The starting design is a helical minibinder of 91 residues that lays its second helix across a thioredoxin-dependent peroxiredoxin, an enzyme that reduces peroxides.

Target sequence: MNPLKAGDIAPKFSLPDQDGEEVNLTDFQGQRVLVYFYPKAMTPGCTVQACGLRDNMDDLKKAGVEVLGISTDKPEKLSRFAEKELLNFTLLSDENHQVCEQFGIWGEKSFMGKTYDGIHRISFLIDTDGKVEHVFDNFKTSNHHDVVLNWLKENG

Starting design: SREQERKDMQEMARIVKEFLENANDDQMDDLIEVLDYMAKEVARVQGEENLSRAMRRVIEMIDDITEESDHAETRKMLRELKRYMEKQLGQ

A model of the two together, with the target as the first chain:
């Protein structure tokens, strides 16, 4: 695991959204984008995190920030997740974890004595020029939205 | 040995039960990830027969814990874990 840092150029990607439509990072030139990575749709922590962003979307939009959530789930599962939780932002499917690897957040995880590769819960704020503005790597799913919004207040 | 395998499974069940009784949402996500990884790895390496036996033991453990839990959210999570394990059995 070797996450991108502030100042790095974000990898340009094209991924299907929950409706199967291709979304390109370059579609967001001129806008700040929060690209957040989460391990698995519909799990308790991932649901709390997504709902926190959903509930605070007005404040994110006021700060000029669009939200893209990336996991390795198939588009059909992302569609069910968005419908069930009434999510109001775009979810993207990185089934082969290639975009996760390009952002440097795919790597070894340990739990209960087992090691395996997976998504580390890290979020990137991408500036209007496509550069990483800030990396969020210290939060709980329950306060992720607050950590992001507080940073935007102070720096933004 | 068969006796050692039985002891290992009993210890695993005890650890998972204690974990689920105290887990927060982030820890539940970690457990779900590990169980999903384990099911896929066993299927890849050892074939269906060994996976099916191990998964049935875990499902029985999940059922026992579910019957003991009186928290609706915990019971919902245990049913989701069971669905993951049953899907790996091809059900």
């Amino acid at each position: 695991m070797n996450p991108l840092k502030a100042g790095d150029i974000a990898p340009k990607f094209s991924l299907p959204d929950q409706d199967g439509e291709e979304v390109n990072l370059t579609d967001f030139q001129g806008q700040r984008v929060l690209v957040y990575f989460y391990p698995k749709a519909m799990t308790p922590g991932c649901t709390v995190q997504a709902c926190g962003l959903r509930d605070n979307m007005d404040d994110l939009k006021k700060a000029g920030v669009e939200v893209l959530g990336i996991s390795t789930d198939k588009p059909e599962k992302l569609s069910r997740f968005a419908e069930k939780e009434l999510l109001n932002f775009t979810l993207l499917s990185d089934e082969n974890h290639q975009v996760c690897e390009q952002f440097g957040i795919w790597g070894e995880k340990s739990f209960m004595g087992k090691t395996y590769d997976g998504i580390h819960r890290i979020s990137f704020l991408i500036d209007t020029d496509g550069k990483v503005e800030h990396v969020f790597d210290n939060f709980k799913t329950s306060n992720h939205h607050d950590v992001v919004l507080n940073w935007l207040k102070e720096n933004g | 040995s068969r006796e050692q395998e039985r002891k290992d499974m009993q210890e695993m069940a005890r650890i998972v039960k204690e974990f689920l009784e105290n887990a927060n949402d982030d820890q539940m996500d970690d457990l779900i990830e590990v169980l999903d990884y384990m099911a896929k790895e066993v299927a890849r390496v050892q074939g269906e027969e060994n996976l099916s036996r191990a998964m049935r033991r875990v499902i029985e453990m999940i059922d026992d814990i579910t019957e003991e839990s009186d928290h609706a959210e915990t019971r919902k999570m245990l049913r989701e874990l069971k669905r993951y394990m049953e899907k790996q059995l091809g059900q």

Every structure and every effect on binding described here comes from computation, not experiment.

On helix 2, binder Asp29 hydrogen-bonds to target Thr43 and the backbone of Gly45 and Cys46, and forms a salt bridge with Arg121. Binder Glu33 and Asp36 pair with target Lys109 and Lys40, respectively. Side chains from binder helices 1 and 2 cover a patch formed by target Phe111, Met112, Lys114 and Tyr116. Each variant is made from, and compared with, the best design so far, called the template.

The first variant has alanine in place of Asp26, a helix 2 residue that touches and hydrogen-bonds to target Thr141. Predicted binding improves greatly, and the edit enters the template. Ala26 has no lasting contact, but binder Arg14 gains a hydrogen bond to the backbone of target Met112, and binder Ile15 reaches Phe111 and Lys114. Binder Asp25 and Val34 let go of target Pro44 and Phe111, respectively. The aspartate may have cost more in lost hydration than its hydrogen bond repaid.

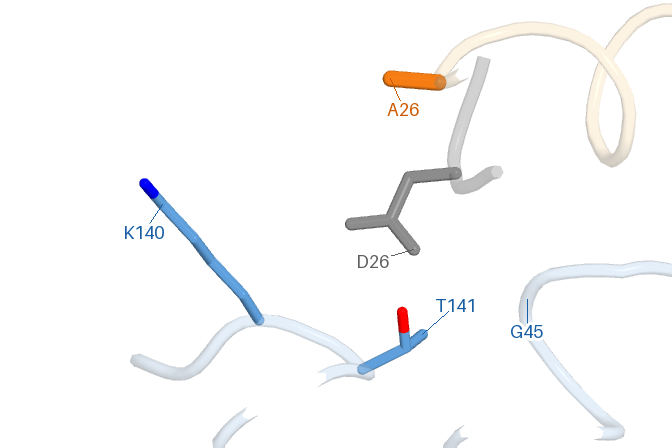
Alanine (orange) in place of Asp26 (gray), with target Gly45, Lys140 and Thr141 in blue. Here and below, any dashes link polar atoms that lie close in one sampled model; the discussion ignores those that don't recur across predictions.

Histidine in place of Ile32 alters a helix 2 residue resting on target Thr43. With this edit, the modelled association should weaken sharply. No reliable binding arrangement emerges, so any explanation is tentative, but a polar ring may fit poorly where a branched hydrocarbon sat.

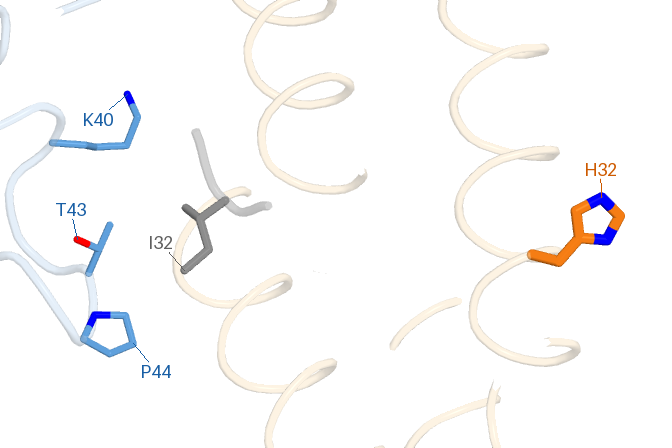
Histidine in place of Ile32, overlaid beside target Lys40, Thr43 and Pro44.

Arginine in place of Leu31 changes a helix 2 side chain that lies against target Phe111. The variant is predicted to lose much affinity. Its position on the target becomes uncertain, plausibly because a long, charged side chain cannot reproduce leucine's compact nonpolar fit.

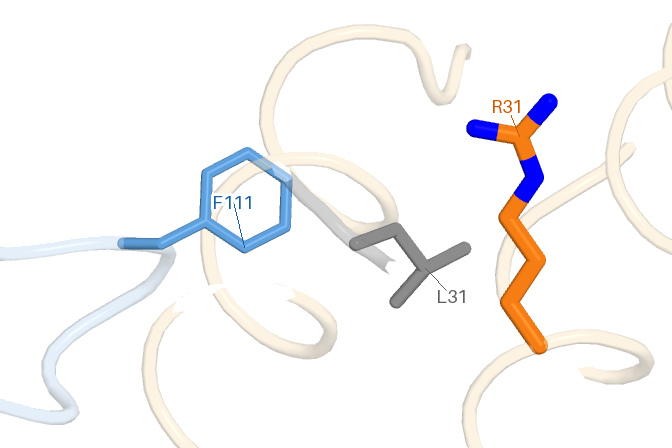
Arginine in place of Leu31, overlaid beside target Phe111.

The neighbouring edit is leucine in place of Asp30, which also touches target Phe111. By the calculation, this is a large loss for binding. The binder docks differently, with Leu30 against target Lys40. Although leucine might seem the better partner for an aromatic ring, the aspartate may help set the binder's orientation.

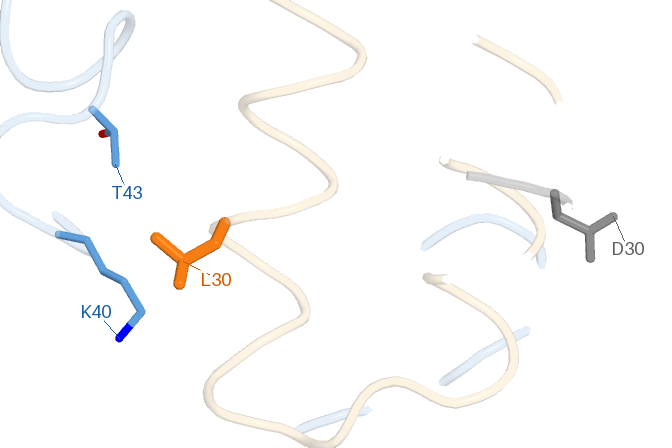
Leucine in place of Asp30, overlaid beside target Lys40 and Thr43.

Isoleucine in place of Leu31 moves a branch point in the side chain facing target Phe111. Were the binder to adopt it, the expected result would be a large loss of binding. Ile31 still meets Phe111, and binder Val34 joins it, but binder Ile15 leaves Phe111 and Lys114, and binder Glu33 leaves target Lys40. Branching nearer the backbone probably disturbs the surrounding packing.

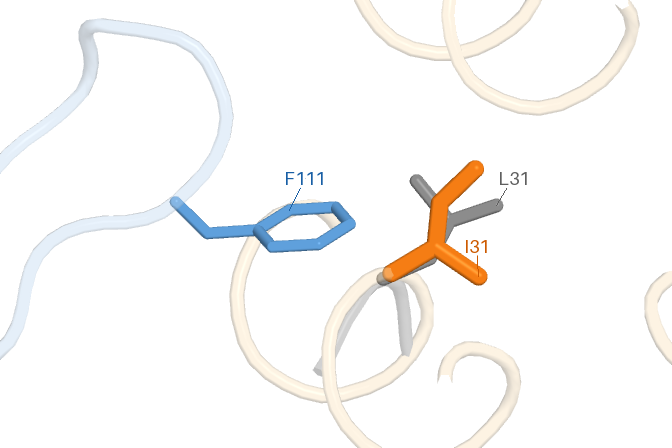
Isoleucine in place of Leu31, with target Phe111.

On helix 4, isoleucine goes in place of Glu80, which only grazes target Pro44. For predicted binding, the edit is very harmful. Ile80 does settle on Pro44, and binder Asp25 and Ile32 gain target contacts. However, binder Arg14 loses its hydrogen bond to target Met112, and Ile15 loses Phe111 and Met112. The local gain seems to come at the expense of helix 1.

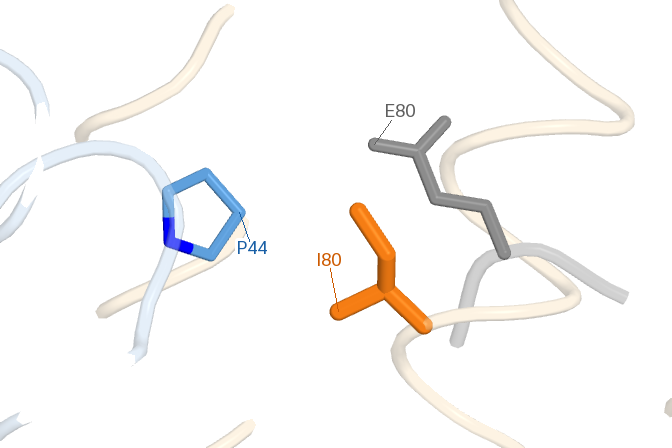
Isoleucine in place of Glu80, with target Pro44.

Histidine in place of Tyr84 shrinks a helix 4 side chain that covers target Met42, Thr43 and Pro44. For this variant, computed binding deteriorates greatly. His84 has no stable partner. Binder Asp25 and Val34 gain contacts, while Ile15 and Gln27 come away from target Phe111. The smaller ring probably cannot reach the loop that tyrosine leans on in this template.

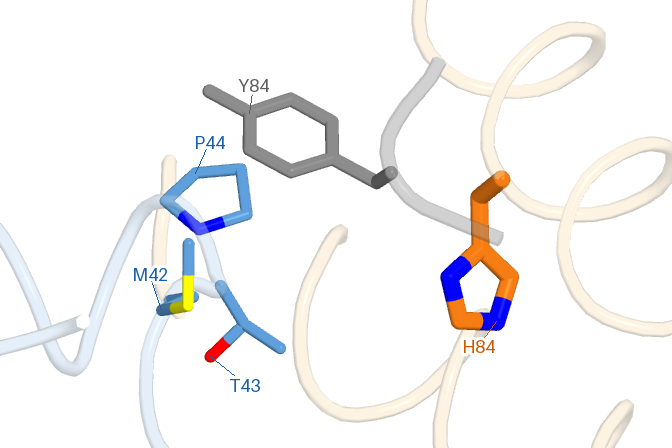
Histidine in place of Tyr84, with target Met42, Thr43 and Pro44.

Asparagine in place of Val34 puts an amide where helix 2 meets target Lys114 and Tyr116. When it is applied, the predicted hold on the target weakens severely. The binder can no longer be placed with confidence. Lysine's hydrocarbon stem and tyrosine's ring likely favor a nonpolar neighbour over one that needs hydrogen bonds.

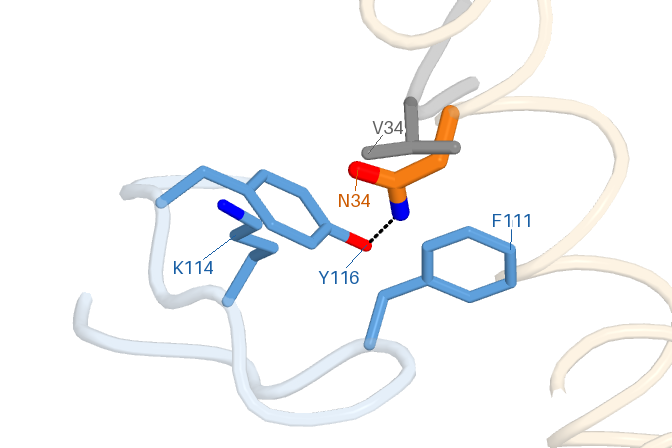
Asparagine in place of Val34, with target Phe111, Lys114 and Tyr116.

Valine in place of Leu31 shortens that partner of target Phe111. The variant is expected to bind far more weakly. Val31 keeps the contact and binder Val34 also reaches the ring, but binder Ile15 loses Phe111 and Met112, and Glu33 loses target Lys40. As with isoleucine, the inference is that leucine's shape helps hold helix 1 against the target.

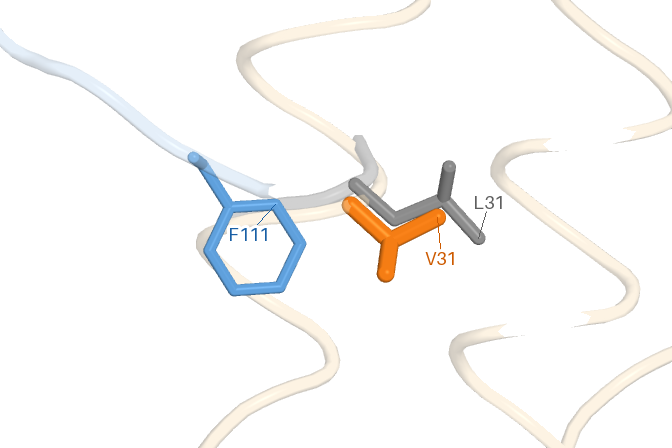
Valine in place of Leu31, with target Phe111.

Phenylalanine in place of His71 changes a helix 4 residue with no persistent target contact. In the modelling, this is a large gain for binding, and the variant becomes the template, with Ala26 retained. Phe71 lies on target Pro44 and Val48, and the binder shifts. Binder Thr66 gains a backbone hydrogen bond to target Lys77, and binder Glu67 a salt bridge with target Arg80, while Ile15, Asp29 and Glu33 give up some packing. Covering a nonpolar patch probably helps draw this end of the binder in.

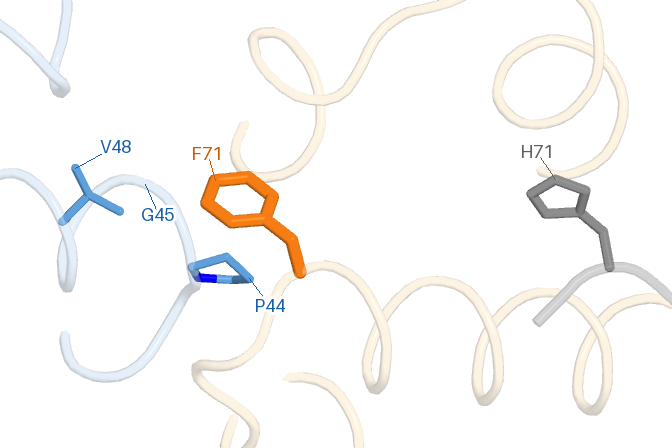
Phenylalanine in place of His71, overlaid beside target Pro44, Gly45 and Val48.

Leucine in place of the binder's Lys40, on helix 2, removes a positive charge close to the target's own Lys40. Were the binder to take this on, predicted binding would fall steeply. No dependable complex is found. Relieving repulsion might have been expected to help, and the contacts do not explain the result.

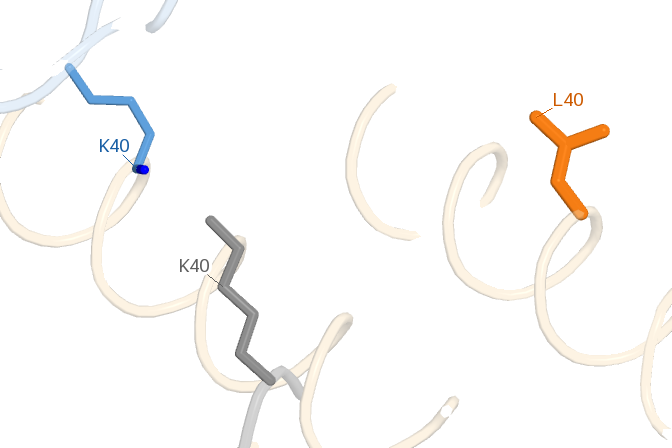
Leucine in place of binder Lys40, overlaid beside target Lys40.

Isoleucine in place of Thr66 alters a helix 3 residue that touches target Lys40 and makes the backbone hydrogen bond to Lys77. For computed binding, the edit is very damaging. The binder's placement is unresolved. A backbone bond does not itself require threonine, so the added bulk or the missing hydroxyl may be responsible.

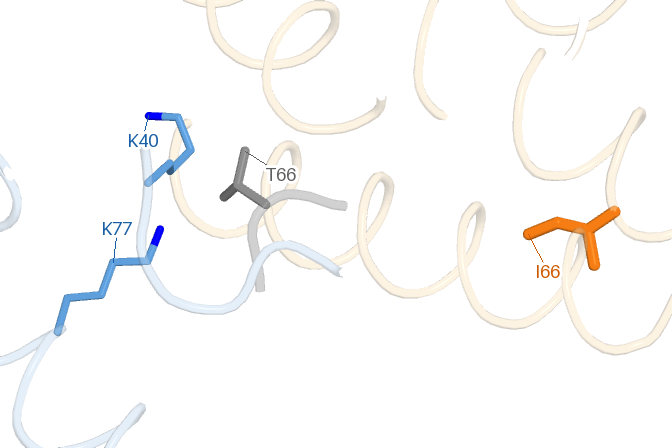
Isoleucine in place of Thr66, overlaid beside target Lys40 and Lys77.

Methionine in place of Phe71 exchanges the ring on target Pro44 and Val48 for a flexible chain. Predicted binding stays about the same, and the template keeps phenylalanine. Met71 only brushes Pro44, which suggests that a sizeable nonpolar side chain matters more here than the ring's exact contacts.

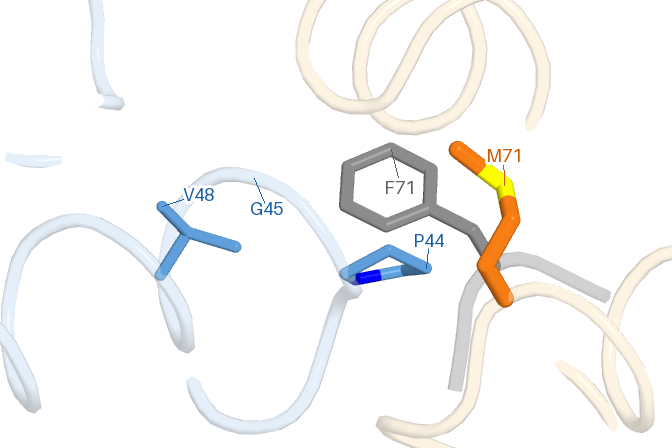
Methionine in place of Phe71, with target Pro44, Gly45 and Val48.

Serine in place of Phe71 offers the same target patch a small, polar group. With this edit, modelled binding should weaken. Ser71 makes no sustained contact, and the binder shifts. Some packing returns elsewhere, but binder Thr66, Glu67 and Ser69 lose their polar links to target Lys77, Arg80 and Met42, respectively. Nonpolar bulk at position 71 appears to support these neighbours.

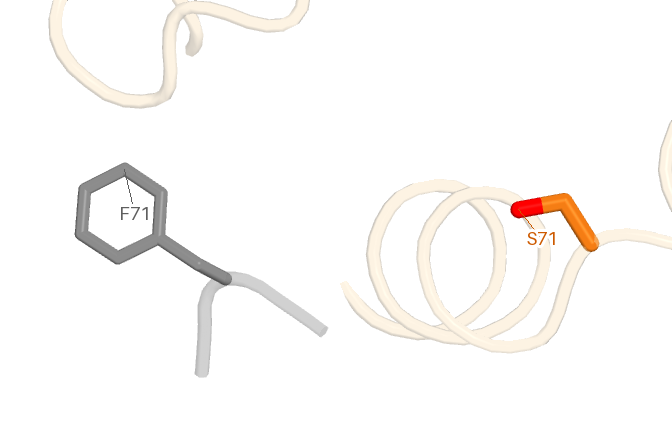
Serine in place of Phe71, with the two binders overlaid.

Tyrosine in place of Leu31 brings an aromatic ring to the position beside target Phe111. The variant is predicted to lose a great deal of affinity. It has no well-defined placement. Since larger, smaller, charged and differently branched replacements all fare poorly, the site seems to select for leucine's shape.

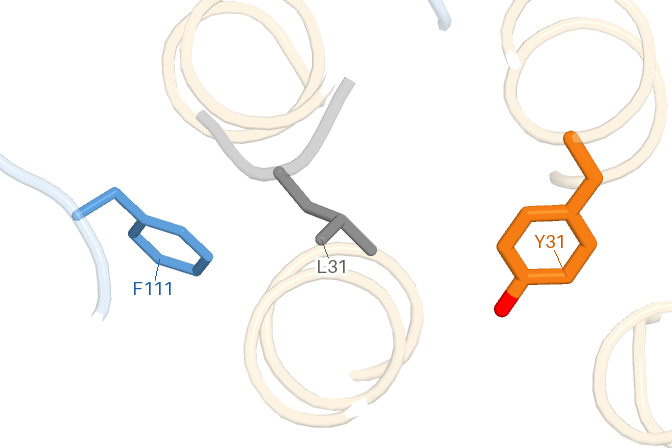
Tyrosine in place of Leu31, overlaid beside target Phe111.

Asparagine in place of Asp30 removes the charge from this neighbour of target Phe111 while nearly preserving its shape. As computed, this is a heavy loss for binding. No trustworthy arrangement results. Together with the leucine variant, it suggests that the negative charge matters, perhaps through attraction to nearby target Lys109, although the template shows no such salt bridge.

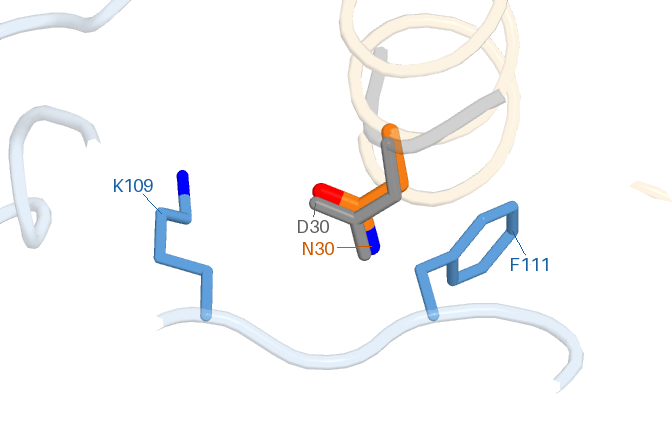
Asparagine in place of Asp30, with target Lys109 and Phe111.

The best design overall carries alanine in place of Asp26 and phenylalanine in place of His71. Its interface is modelled with confidence, and it is predicted to bind far better than the starting design.

Final design: SREQERKDMQEMARIVKEFLENANDAQMDDLIEVLDYMAKEVARVQGEENLSRAMRRVIEMIDDITEESDFAETRKMLRELKRYMEKQLGQ

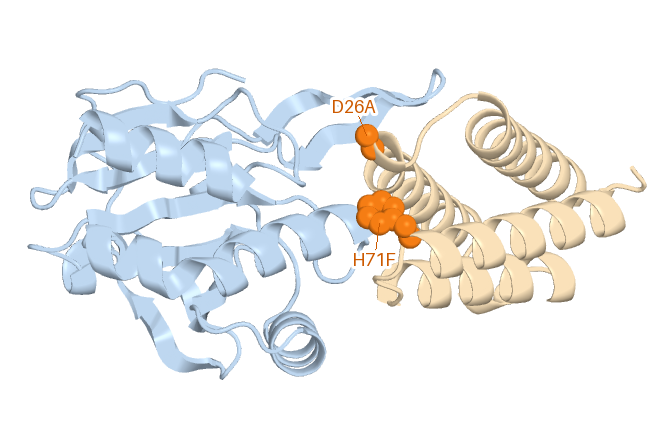
The final complex, with the target pale blue, the binder pale orange, and the Ala26 and Phe71 side chains as orange spheres.

Against this target, the predictions favor a binder that covers two largely nonpolar patches. The one around target Phe111, Met112 and Tyr116 is best served by leucine at binder position 31, a compact nonpolar residue such as valine at 34, and Ile15 close by. The other, at target Pro44 and Val48, favors phenylalanine or methionine at 71, with Ile32 alongside. Binder Asp29, Glu33, Asp36 and Glu67 meet the target's lysines and arginines, though their individual contributions are untested.

The predictions also prefer alanine to aspartate at position 26, and favor keeping binder Asp30, Lys40, Thr66 and Tyr84. They argue against polar replacements at 32, 34 and 71, and against adding hydrophobic groups merely because the target is near: a new contact, such as that of Ile80, may cost more elsewhere in the interface than it brings.